Substitutions in a minibinder against a GYD domain-containing protein

The target is a GYD domain-containing protein from Bacteria candidate phyla.

Target sequence: MIFVSTLEIIPGNTDKALELVKKVVPPEDIKILHFLQMFGKPDFYLIFEAPNEEKAMDFILEFSPFLESSTQLGVPVEEL

Starting binder sequence: GLQLREVRIVEDDNGITYVDLDFKDEENGRRVSFQLPKSYLSVMKVVEDEDNRIVTFTSSGREYVVPK

Backbone model:
């Protein structure tokens, strides 16, 4: 399953958020497809593959100390 | 862990319906949200008590308590 997350740095936490993002290591069953720092908002886009929504939720929780997030399940257009 | 704050059924401007799950990270108080297909309603069990709704994902048995 492919998920698209937007991440926004919580004000006052920029250095910690950047450190966390740069150091993140996905669990074995999570594959990061793209992880982008944006010019403008949101602060980051994260596109990743997970086996199910529970694994996706557990992974995205790792950013919560310094970032807020919104995650959407995506379907590749070629599979429509 | 994640505390589920709210479950909403949303129809976007294109007529596509999805389930919006609004979580809070219990450790840090940060917001975490998920948007899933409407079909996820069929795998969610909702039971209400005096002050809460209890949402269980039927595939895993994972349970979330939603304050009213």
């Amino acid at each position: 399953m492919i998920f698209v997350s937007t991440l926004e740095i919580i004000p006052g936490n920029t250095d910690k958020a950047l450190e966390l993002v740069k150091k993140v290591v996905p669990p074995e069953d999570i594959k990061i497809l793209h992880f982008l720092q944006m010019f403008g908002k949101p602060d980051f886009y994260l596109i990743f593959e997970a086996p199910n929504e529970e694994k996706a939720m557990d992974f995205i929780l790792e950013f919560s100390p310094f970032l807020e997030s919104s995650t959407q399940l995506g379907v590749p257009v070629e599979e429509l | 862990g994640l505390q589920l704050r709210e479950v909403r059924i949303v129809e976007d401007d294109n007529g596509i319906t999805y389930v919006d799950l609004d979580f809070k990270d219990e450790e840090n108080g940060r917001r975490v949200s998920f948007q899933l297909p409407k079909s996820y309603l069929s795998v969610m069990k909702v039971v209400e008590d005096e002050d809460n709704r209890i949402v269980t994902f039927t595939s895993s048995g994972r349970e979330y308590v939603v304050p009213k």

All structures and changes in binding described here are computed predictions, not measurements.

Candidate 1. N28→L + R31→V has a negative predicted effect relative to the starting binder, the first parent sequence. Polar side chains in a loop and in strand 3 become hydrophobic. Neither binder can be placed reliably on the target, so contacts offer no explanation.

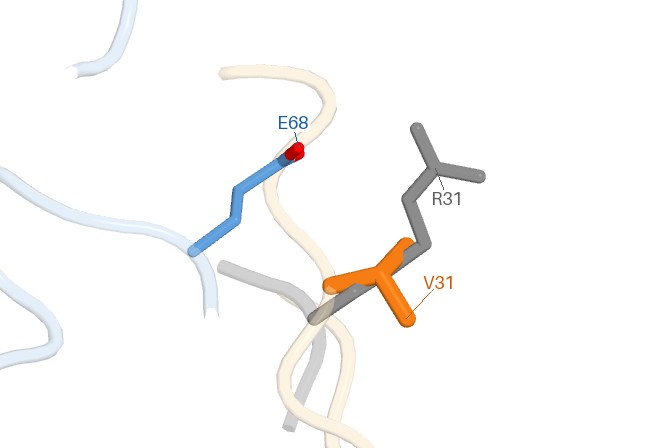
R31→V near target E68, with the old side chain in gray, the new one in orange and the target in blue. In every panel, a dashed line is a polar contact in that particular model; the discussion ignores those that don't recur across predictions.

Candidate 2. For D25→Y + S59→Y, the predicted effect is negative. Aromatic rings replace small polar groups in strand 2 and a loop, and the binder's position on the target remains uncertain.

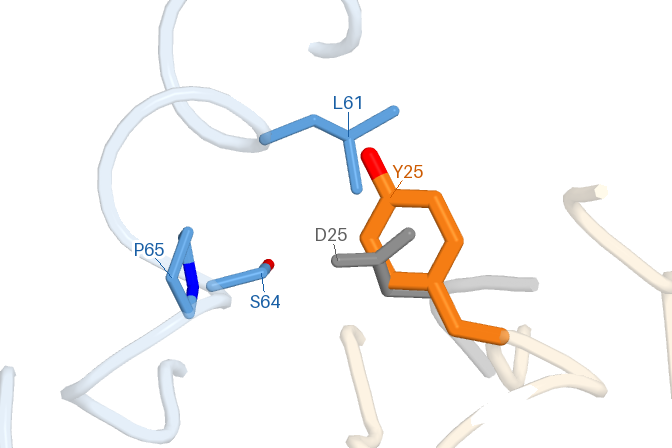
D25→Y with target L61, S64 and P65.

Candidate 3. L2→A + D25→L gives a negative predicted effect. Shortening a loop side chain near the N-terminus and removing a charge from strand 2 yields no dependable complex to interpret.

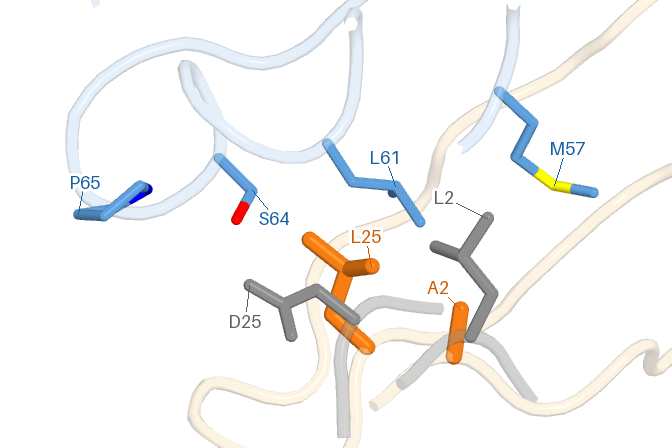
L2→A + D25→L with target M57, L61, S64 and P65.

Candidate 4. The predicted effect of R30→Y is negative. A ring replaces a flexible, charged side chain in strand 3, and the binding mode is still unresolved. The starting binder remains the parent sequence.

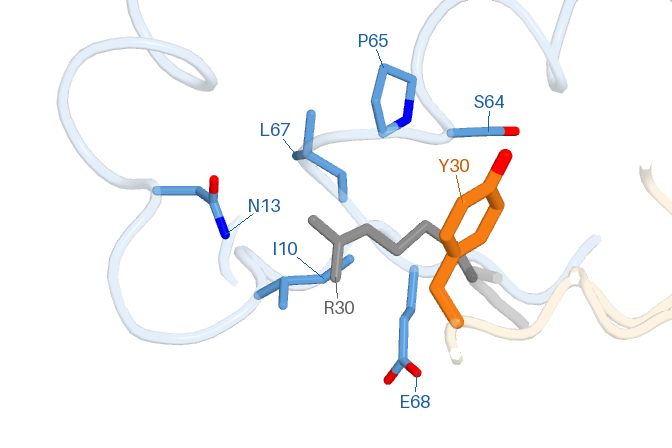
R30→Y among target residues including I10, S64, P65 and E68.

Candidate 5. F23→G has a strongly positive predicted effect and is carried forward. A well-defined complex appears, in which binder strand 3 pairs with the backbone of target S69, T71 and L73, and binder F34 lies against target helix residues A56, M57 and I60. G23, in strand 2, makes no lasting target contact itself, so the gain is probably indirect. Removing the ring may let this particular sequence settle against the target.

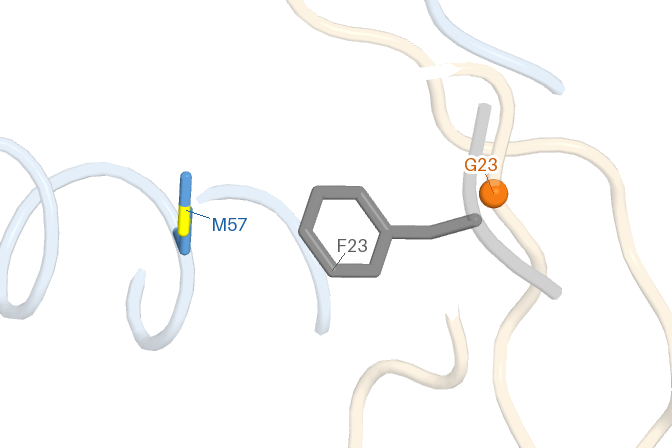
F23→G with target M57.

Candidate 6. With L21→F + D25→Y, the predicted effect is strongly negative. In strand 2 of the parent sequence, L21 grazes target M57, while D25 rests against target L61 and S64 and hydrogen-bonds to the latter. The candidate has no reliable placement. The two rings may crowd the target helix, but their effects cannot be separated.

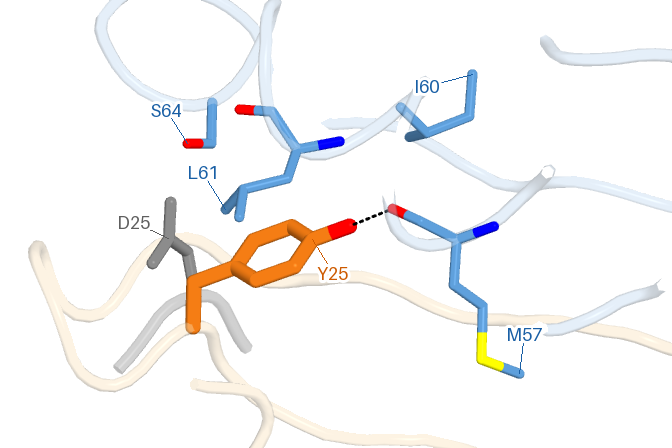
D25→Y with target M57, I60, L61 and S64.

Candidate 7. G23→W produces a strongly negative predicted effect. The glycine has no steady contact to lose, yet the complex becomes uncertain, as it is with phenylalanine here. This suggests that a ring at position 23 is poorly accommodated in the current parent sequence.

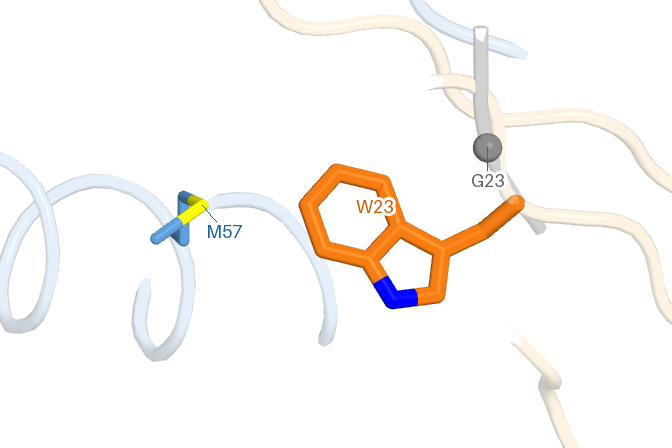
G23→W with target M57.

Candidate 8. The predicted effect of Q35→L is negative. Leucine keeps this strand 3 position's backbone pairing with target T71 and L73 and its packing against Q72, but cannot make glutamine's hydrogen bond to target S70. That bond is the likely cost.

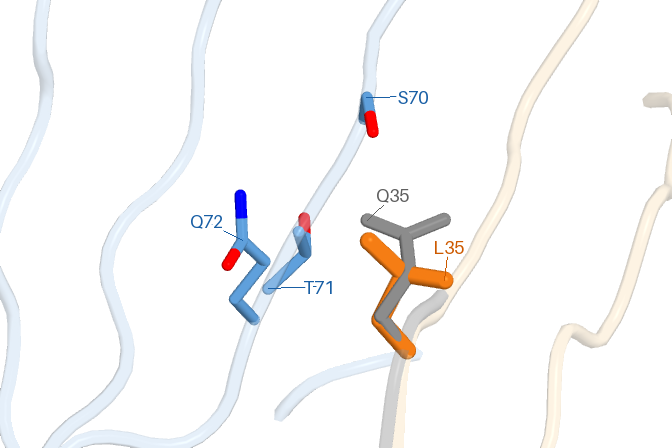
Q35→L with target S70, T71 and Q72.

Candidate 9. V32→M + Y64→R is negative in its predicted effect. In strand 3, M32 reaches target I60 as well as L61. In strand 6, R64 trades a faint contact with target M57 for a salt bridge to E54. Binder L36 and F57 gain packing on target E53 and E54, respectively. However, binder N28 loses its hydrogen bond to target S64, and binder F34 and R62 lose packing on target A56 and E54. These losses may outweigh the additions.

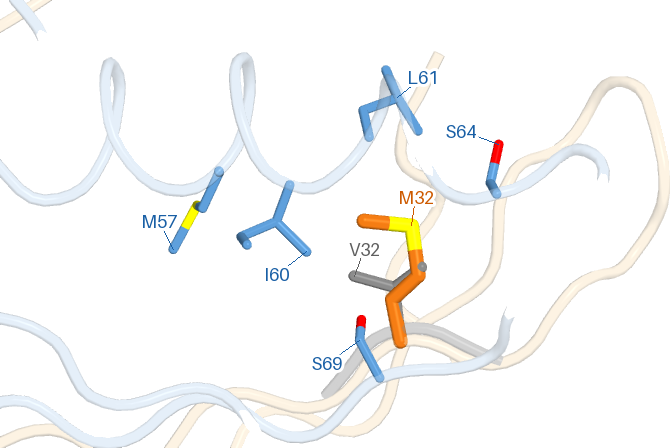
V32→M with target M57, I60, L61, S64 and S69.

Candidate 10. For N28→T + F34→L, the predicted effect is negative. In the parent sequence, loop residue N28 hydrogen-bonds to target S64, and F34 sits among target A56, M57, I60 and T71. The candidate no longer docks convincingly. Leucine may underfill this largely hydrophobic site, though the loop substitution could also contribute.

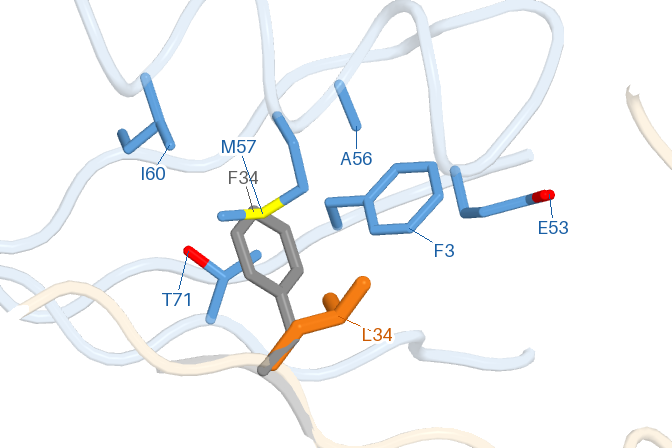
F34→L with target F3, E53, A56, M57, I60 and T71.

Candidate 11. R31→K + F34→G has a strongly negative predicted effect. Binder R31 lies against target E68 and pairs with the backbone of S69, which lysine could in principle also do. Glycine removes all the side-chain packing of F34, making it the likelier reason that the placement becomes uncertain, although neither substitution is tested alone.

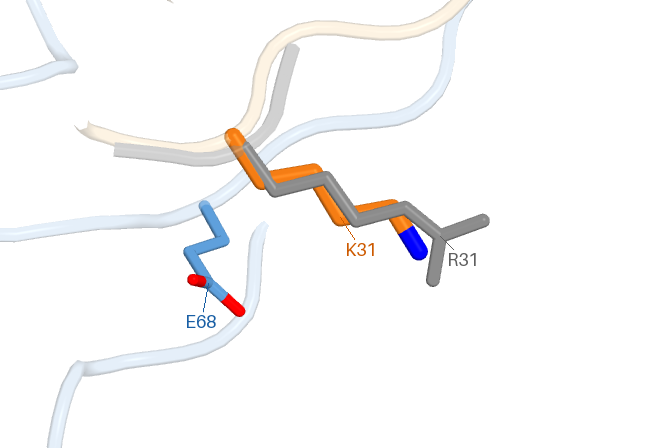
R31→K with target E68.

Candidate 12. The predicted effect of R30→L + S33→N is about neutral, and the parent sequence stays. L30 gives up arginine's hydrogen bond to the backbone of target P65 but adds packing on P65 and E68. N33 preserves the strand pairing and touches target S70 without hydrogen-bonding to it. Added packing may offset the lost polar contacts.

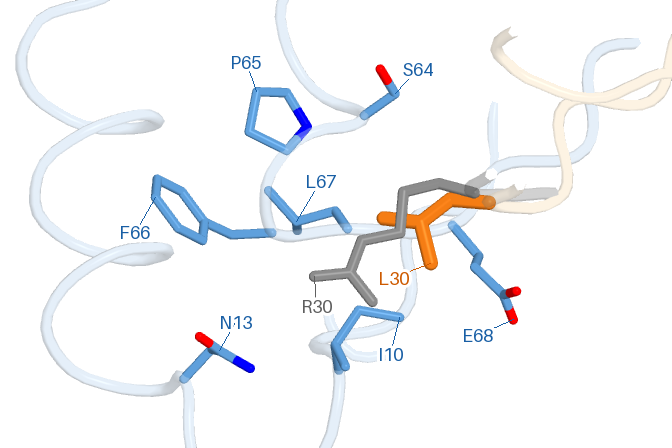
R30→L among target residues including I10, S64, P65 and E68.

Candidate 13. S33→T + L36→V brings a strongly positive predicted effect, and both substitutions enter the parent sequence. T33 keeps serine's backbone pairing with target S69 and T71 and its hydrogen bond to S70. V36 packs against target L73, which leucine only brushes. Binder Y40 also gains contact with L73, binder L21 takes over from L2 on target M57, and binder Q35 moves its hydrogen bond from target S70 to Q72. Both new residues are β-branched and favor extended backbones, so together they may steady strand 3.

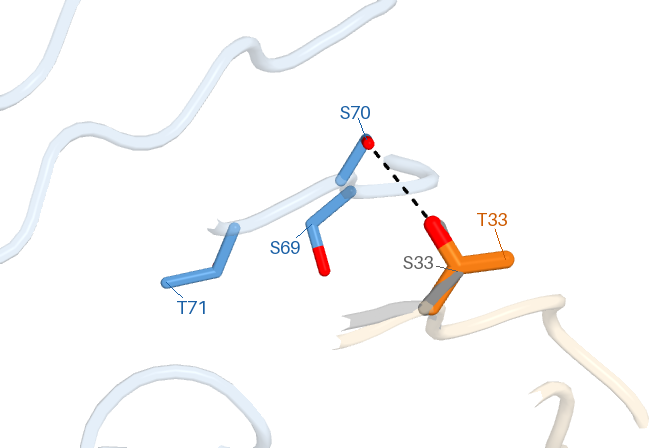
S33→T with target S69, S70 and T71.

Candidate 14. With V43→N + R62→K, the predicted effect is strongly negative. Loop residue N43 gains a hydrogen bond to target E54 but loses valine's packing on E53. In strand 6, R62 forms salt bridges with target E54 and D58, whereas K62 scarcely reaches E54. Arginine's broad guanidinium group probably spans these acids better than lysine's amine, although either substitution could account for the result.

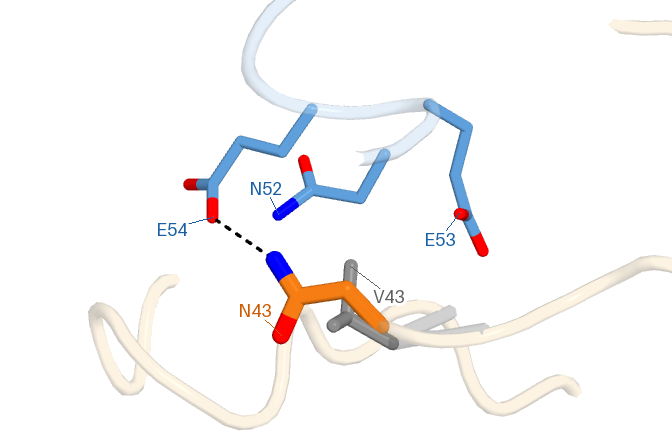
V43→N with target N52, E53 and E54.

Candidate 15. G23→W + R30→A has a positive predicted effect and becomes the parent sequence. W23 now covers target M57 and L61, while binder L21 and D25 lose their packing there. A30 gives up arginine's hydrogen bond to the target P65 backbone and keeps only light contacts, but binder N28 now bonds to that backbone. The contrast with candidate 7 shows that context matters: A30, the inherited T33 and V36, or their combination may allow the indole to settle on this hydrophobic patch.

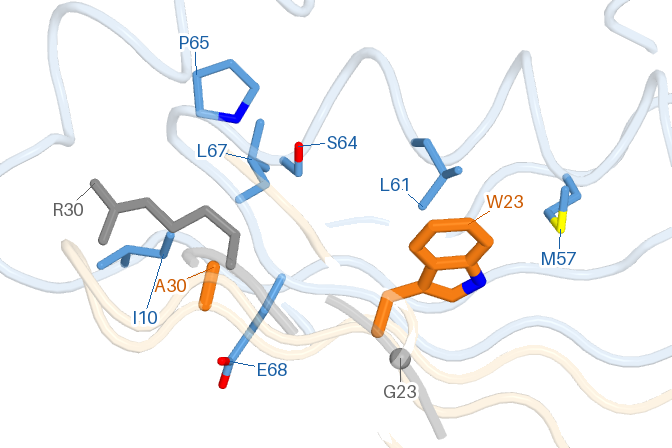
G23→W + R30→A among target residues including I10, M57, L61, S64 and P65.

Candidate 16. The predicted effect of L2→D + S42→D is strongly negative. In the parent sequence's loops, L2 lies on target L61 and S64, and S42 hydrogen-bonds to target E53. With the aspartates, no clear complex emerges. One plausibly puts charge against a hydrophobic surface, and the other may repel E53.

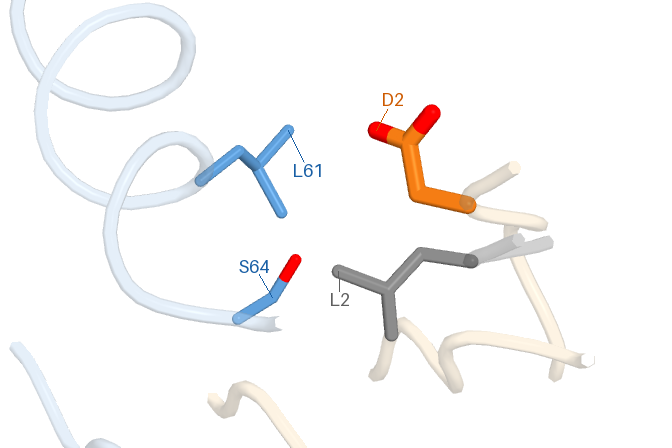
L2→D with target L61 and S64.

Candidate 17. N28→V + F57→H gives a strongly negative predicted effect. V28 loses the hydrogen bond to the target P65 backbone and only skims I10 and P65. In strand 5, H57 keeps phenylalanine's contact with target E54 but loses M57, which binder M44 now touches. Either loss could contribute, and the parent sequence is kept.

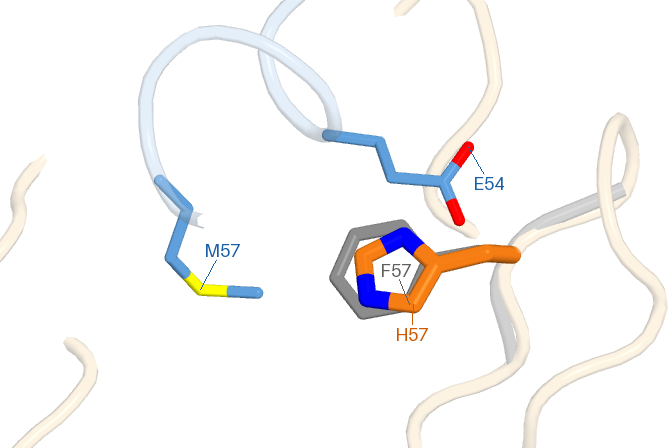
F57→H with target E54 and M57.

The best design is candidate 15, which carries F23→W + R30→A + S33→T + L36→V relative to the start. Its modelled interface is well defined, and its predicted binding is far better than that of the starting binder.

Final sequence: GLQLREVRIVEDDNGITYVDLDWKDEENGARVTFQVPKSYLSVMKVVEDEDNRIVTFTSSGREYVVPK

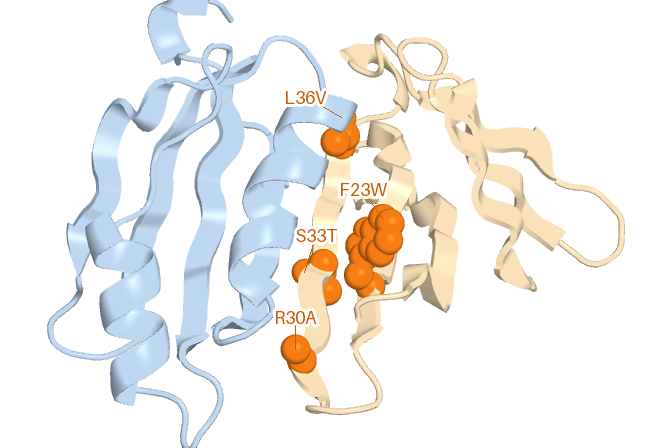
The final complex, with the target in pale blue, the binder in pale orange and side chains that differ from the start as orange spheres.

The predictions favor a binder whose residues 31, 33 and 35 pair with the target strand at S69 and T71. Along this binder strand, they favor β-branched residues at 33 and 36 together, and glutamine over leucine at 35. The hydrophobic face of the target helix, around M57 and L61, takes aromatic side chains at binder positions 34 and 57 and aliphatic ones at 2 and 32. Tryptophan at 23 joins them, but is favored only in the sequence that also has A30, T33 and V36.

Polar contacts surround this core. Binder R62 bridges target E54 and D58, binder S59 and S60 hydrogen-bond to E54, the backbone of binder residues 42 to 44 holds target E53, and binder N28 bonds to the target P65 backbone. On the evidence of paired substitutions, the predictions disfavor shrinking F34, replacing F57 with histidine or R62 with lysine, making V43 polar, removing the amide of N28, and placing acids at binder positions 2 and 42.